Varying a minibinder against bacterial purine nucleoside phosphorylase

This site on bacterial purine nucleoside phosphorylase posed a mixed chemical problem. Nonpolar side chains lay beside charged arginines, and much of the surface was loop, with backbone groups available for hydrogen bonding. A binder covering such a surface has to make up for the water it strips from polar atoms.

Target sequence: MILPRMVQSPLLRSASGVFHVFQGIDPQPGRGEEERLRAVFCVPPDRVGTLLQVHSGTALEMEEGDAWDGRRAGDALWTAVPGTGAGVYTADCVPVLLAHPGVPVCAAIHAGWRGLAADVIGEAVRAIAARFGSSATDRILAAAGPSARGCCYEIGEEVADLLAPLPGGGRHLRKGGAPGKWTADLPSLAAEALVVSGIPRDRLEIAGPCTVCSRAFHSWRREKSLTGRQLSFIYIAGPPGGGADPRRSGRLR

Starting binder, a helical protein of 65 residues: MTEKEDKIMREYLEGLIEEGKETEDPEDLEDALDSIIVVLSALQKRGNKEMYSEYKKRYEELKKK

All structures and effects on binding described here were computed rather than measured. Each variant was made from the running best, initially the starting binder, and compared with it.

1. Predicted binding after Y12->V in helix 1, with E27->S and D34->L in helix 2, was about unchanged. Neither this variant nor the starting binder could be placed reliably on the target, so there were no contacts to interpret. The mutations were dropped.

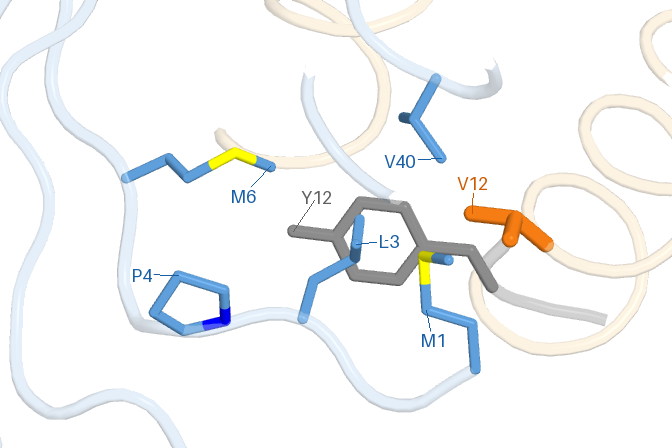
Y12->V is shown with the old side chain in gray, the new one in orange, and target residues M1, L3, P4, M6 and V40 in blue. Dashes in these pictures mark polar contacts in a single prediction; the discussion ignores those that don't recur across predictions.

2. Together, D28->G, D31->L and A32->I in helix 2 strongly favored predicted binding. The binder now took a defined position, with L31 against target R5, P209 and F217, and I32 against target R5. G28 made no lasting contact. Leucine probably suited the proline and phenylalanine rings better than a charged aspartate did, although no mutation was tested alone. This variant became the running best.

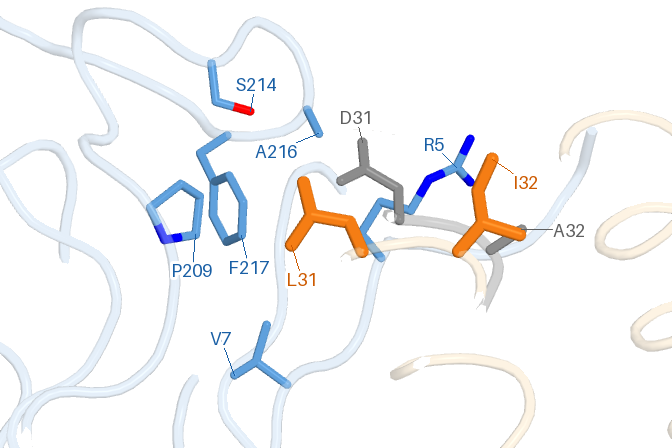
D31->L and A32->I are shown with target residues including R5, P209 and F217.

3. The V38->K variant was predicted to engage the target far less strongly than the running best did. From helix 2, V38 had rested against target M6 and Q8; with lysine, the binder had no reliable placement. A long, charged side chain probably could not fit where the compact valine had. V38 was kept.

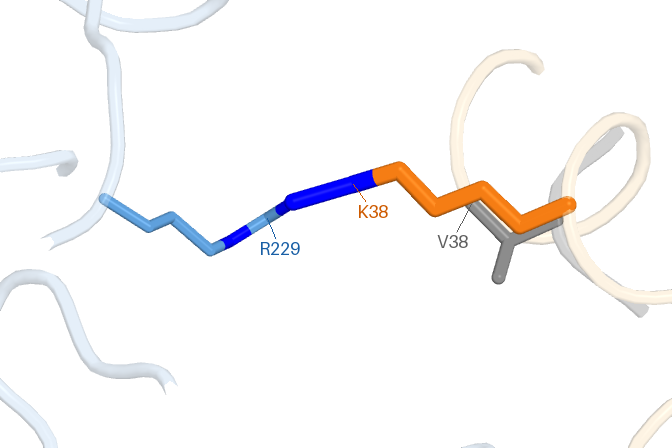
V38->K is shown with target R229, the old binder being overlaid on the new pose.

4. Predicted binding after I32->R in helix 2 was reduced. Isoleucine had lain against target R5, whereas arginine put a second positive charge beside it. Binder V38 gained contacts with target V7 and V21, while binder A42 lost target V40. Lost nonpolar packing, compounded by repulsion, was a plausible cause, and I32 stayed.

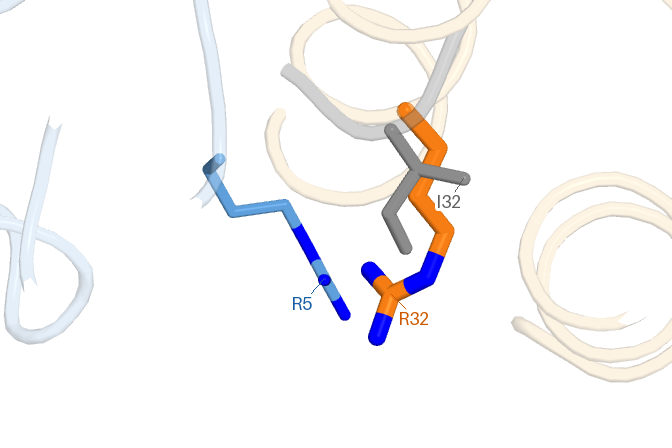
I32->R is shown with target R5.

5. E19->L in helix 1 strongly disfavored predicted binding. Glutamate had touched target M1 and formed a salt bridge with target R5. Leucine instead met target L3 and P4, and the binder shifted. Helix 1 gained contacts with target R31 and R38, but binder Y12 lost target L3, and binder L31 lost target P209 and F217. The salt bridge may have held the binder in register. E19 was retained.

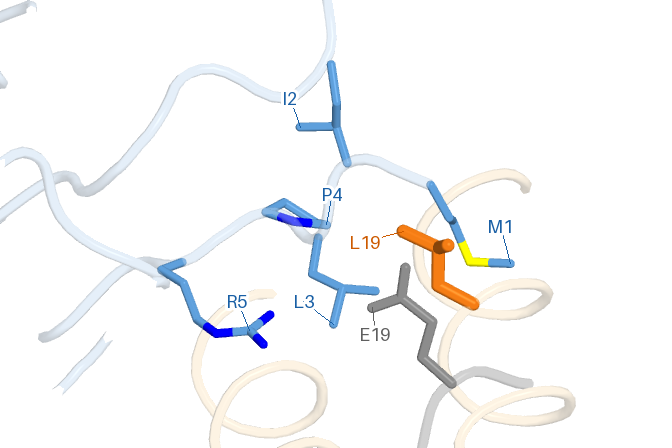
E19->L is shown with target M1, I2, L3, P4 and R5.

6. The variant combining E19->H in helix 1 with L31->R and K45->Y in helix 2 was predicted to engage the target far less strongly than the running best did. The salt bridge from position 19 disappeared, and the new arginine kept only target R5 of leucine's partners. Y45 reached target F19, Y235 and A237, where lysine had only grazed F19, but binder S35 lost its hydrogen bonds to target M6. The losses apparently outweighed the new packing, though no single mutation could be blamed. None was kept.

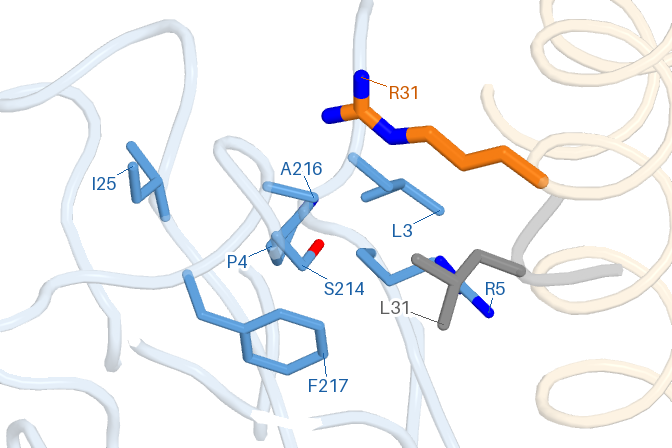
L31->R is shown with target residues including R5, S214, A216 and F217.

7. Computed binding after I32->Q was reduced. Glutamine hydrogen-bonded to target R5 in place of isoleucine's packing, and binder V38 and A42 gained contacts with target V21 and F41, respectively. Since neutral glutamine fell short as arginine had, repulsion was unlikely to be the whole explanation at this position. A nonpolar neighbor seemed to suit target R5 here, and I32 remained.

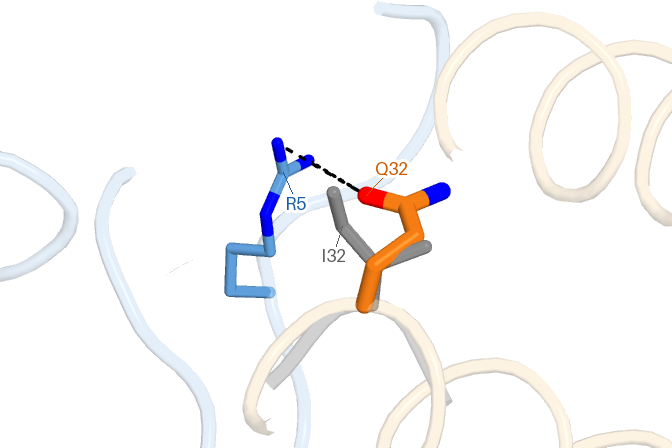
I32->Q is shown with target R5.

8. K56->F in helix 3 had a roughly neutral influence on predicted binding. Neither side chain made sustained contact with the target, so the aromatic ring presumably had nothing to add. It was not carried forward.

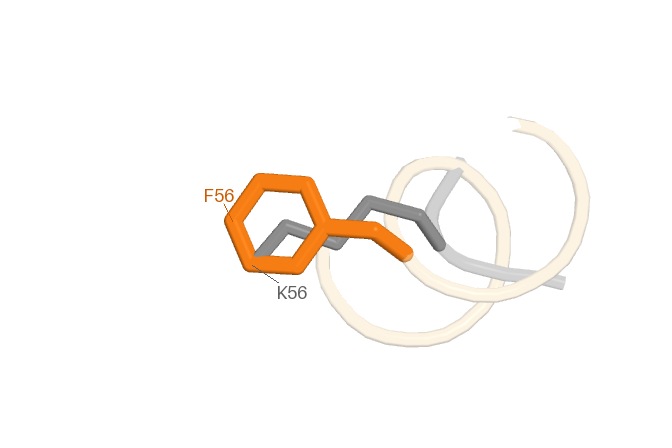
K56->F is shown, with no target residue near enough to draw.

9. The S35->F variant was predicted to engage the target far less strongly than the running best did. In helix 2, S35 had hydrogen-bonded to the backbone of target M6 through both its own backbone and its hydroxyl. Phenylalanine touched target R5, M6 and V7 but made neither bond. Binder L31 and I32 also lost target R5, and binder Y12 lost target V40. The ring probably pushed the helix away from a loop that serine could approach closely. S35 stayed.

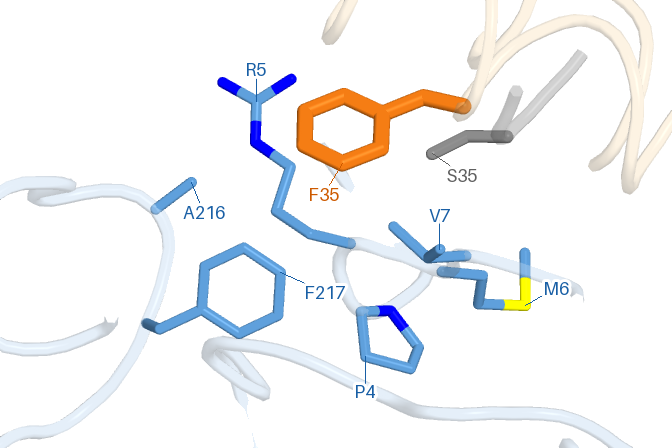
S35->F is shown with target residues including R5, M6 and V7.

10. Predicted binding after E5->Q in helix 1, with I32->N and S35->W in helix 2, was greatly reduced. The original residues had contacted target A39, R5 and M6, respectively, but the variant could not be positioned with confidence. This agreed with the earlier results for polarity at 32 and bulk at 35, without separating their effects. The running best stood.

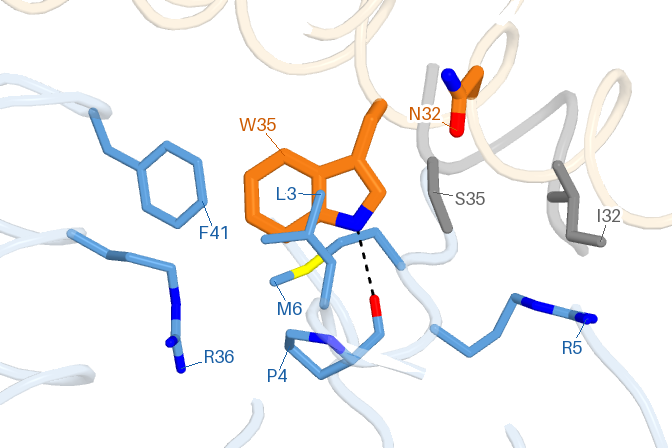
S35->W and I32->N are shown with target residues including P4, R5 and M6.

11. Y12->W in helix 1, with S35->L and V39->Y in helix 2, strongly disfavored modelled binding. Y12 had rested on target L3 and V40, S35 had bonded to target M6, and V39 had brushed those same residues. No dependable placement remained. Enlarging all three side chains may have overcrowded this patch, though losing serine alone might have sufficed. The mutations were discarded.

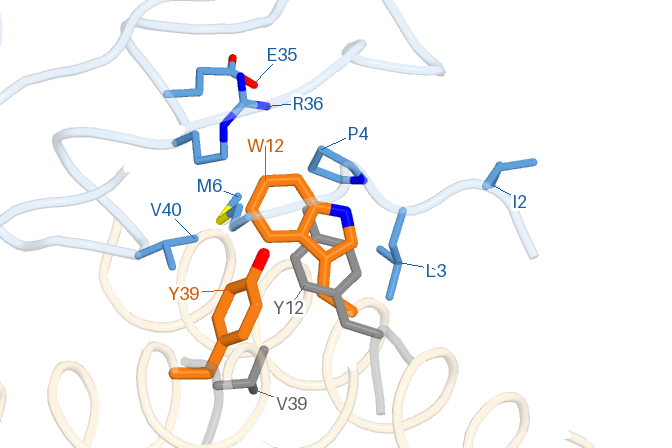
Y12->W and V39->Y are shown with target residues including L3, M6, R36 and V40.

12. The S41->H variant was predicted to engage the target more strongly than the running best did. This helix 2 serine had lacked a steady partner, whereas histidine hydrogen-bonded to target Q8 and lay against target Q8, R13 and F19. Binder V38 also gained target V7 and V21, while binder A42 lost its packing with target V40. The polar ring probably spanned a gap that serine could not. This variant became the running best.

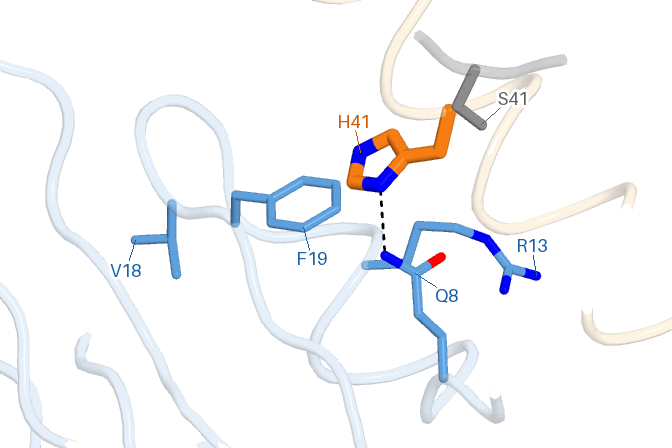
S41->H is shown with target Q8, R13, V18 and F19.

13. Predicted binding after A42->V in helix 2 was about unchanged. Alanine had skimmed target F19 and V40, and valine met F19 more fully. However, binder I8 lost target E35, and binder K45 lost its hydrogen bond to the backbone of target V18. The gain and losses may have cancelled, and A42 was kept.

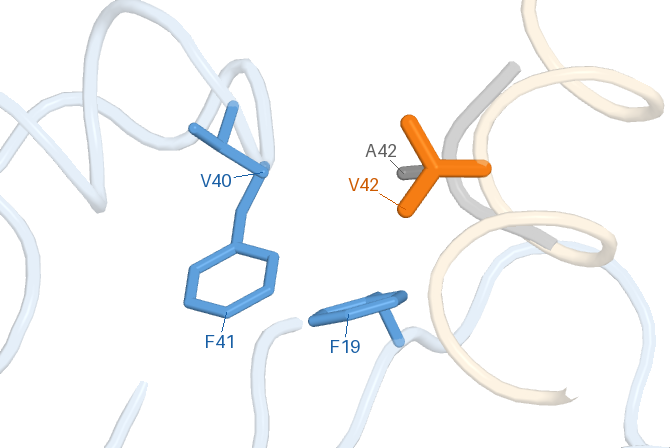
A42->V is shown with target F19, V40 and F41.

14. K56->F, now in the binder carrying H41, again had a roughly neutral influence on predicted binding. Position 56 still had no steady partner. Elsewhere, binder V38 gained target F41 and binder Y12 lost target I2. K56 stayed.

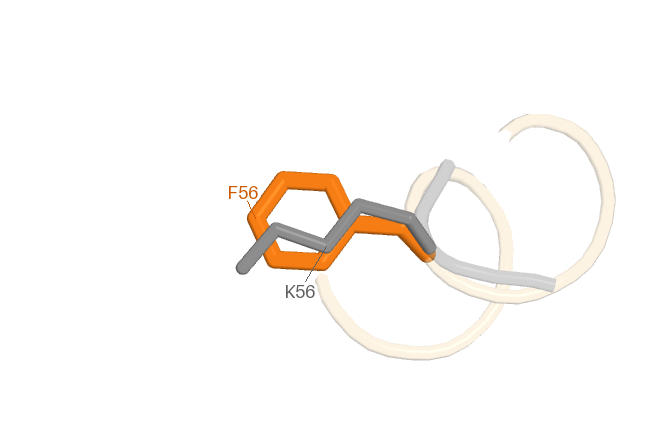
K56->F is shown, with no target residue close enough to include.

15. The L16->Y variant was predicted to engage the target more strongly than the running best did. From helix 1, tyrosine preserved leucine's contact with target L3, reached target M6 and hydrogen-bonded to the backbone of target P4. Binder Y12 lost target I2 but gained a hydrogen bond to target R36, and binder V39 settled against target V40. A ring tipped with a hydroxyl seemed to suit a loop offering both nonpolar side chains and accessible backbone. This variant became the running best.

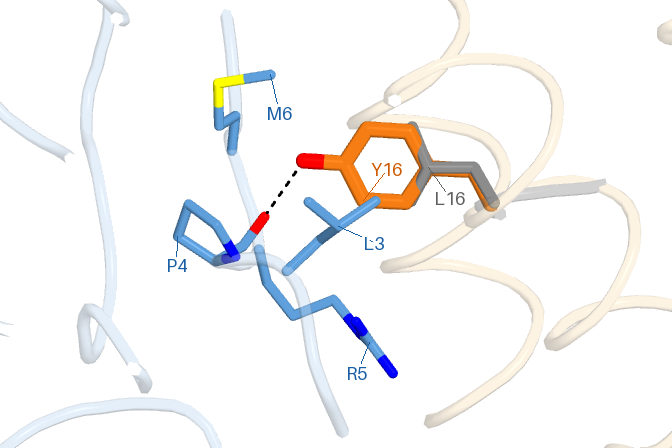
L16->Y is shown with target L3, P4, R5 and M6.

16. Predicted binding after D34->L in helix 2 was about unchanged. Both residues only grazed target M6 and V7, so the position was probably too peripheral for its charge to matter much. D34 was retained.

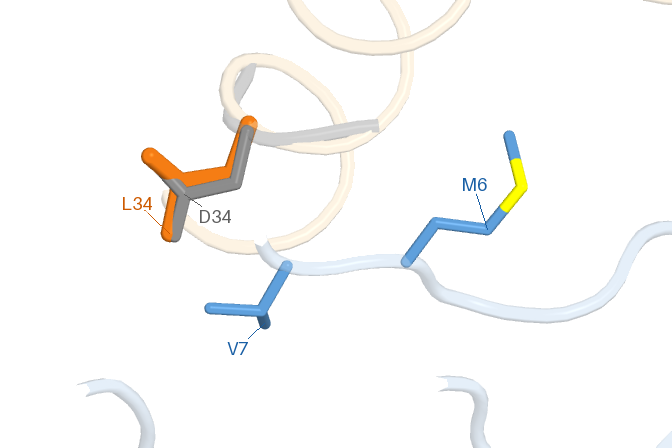
D34->L is shown with target M6 and V7.

The best design overall was variant 15, which carried D28->G, D31->L, A32->I, S41->H and L16->Y. Its predicted binding was far better than the starting binder's, and its interface was modelled with confidence.

Final sequence: MTEKEDKIMREYLEGYIEEGKETEDPEGLELILDSIIVVLHALQKRGNKEMYSEYKKRYEELKKK

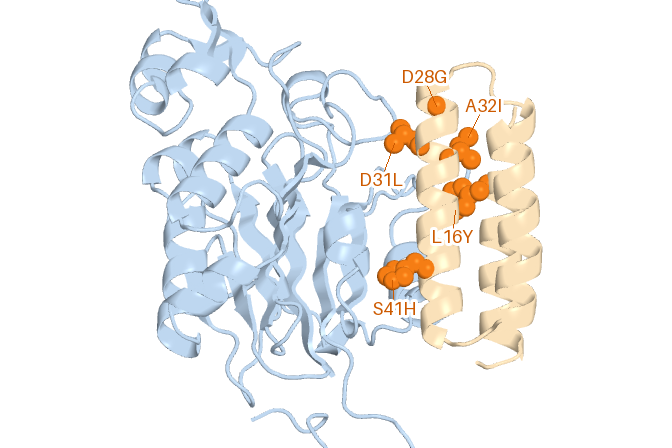
The final complex is shown with the target in pale blue, the binder in pale orange, and side chains that differ from the start as orange spheres.

The predictions favored a binder whose first two helices gripped the target's N-terminal loop. Around target R5, they favored an acidic residue at binder position 19 and nonpolar side chains at 31 and 32, with L31 also covering target P209 and F217. Around target M6, they favored a small hydrogen-bonding residue at 35 and a compact nonpolar one at 38. Larger side chains helped where they combined packing with a hydrogen bond, as tyrosine did at 16 and histidine at 41. Binder Y12 made similar contacts, though it was never tested alone.

The predictions argued against bulk at 35, lysine at 38, polar or positive residues at 32, and removing the acid at 19. Extra nonpolar surface at 34, 42 or 56 brought no clear computed benefit.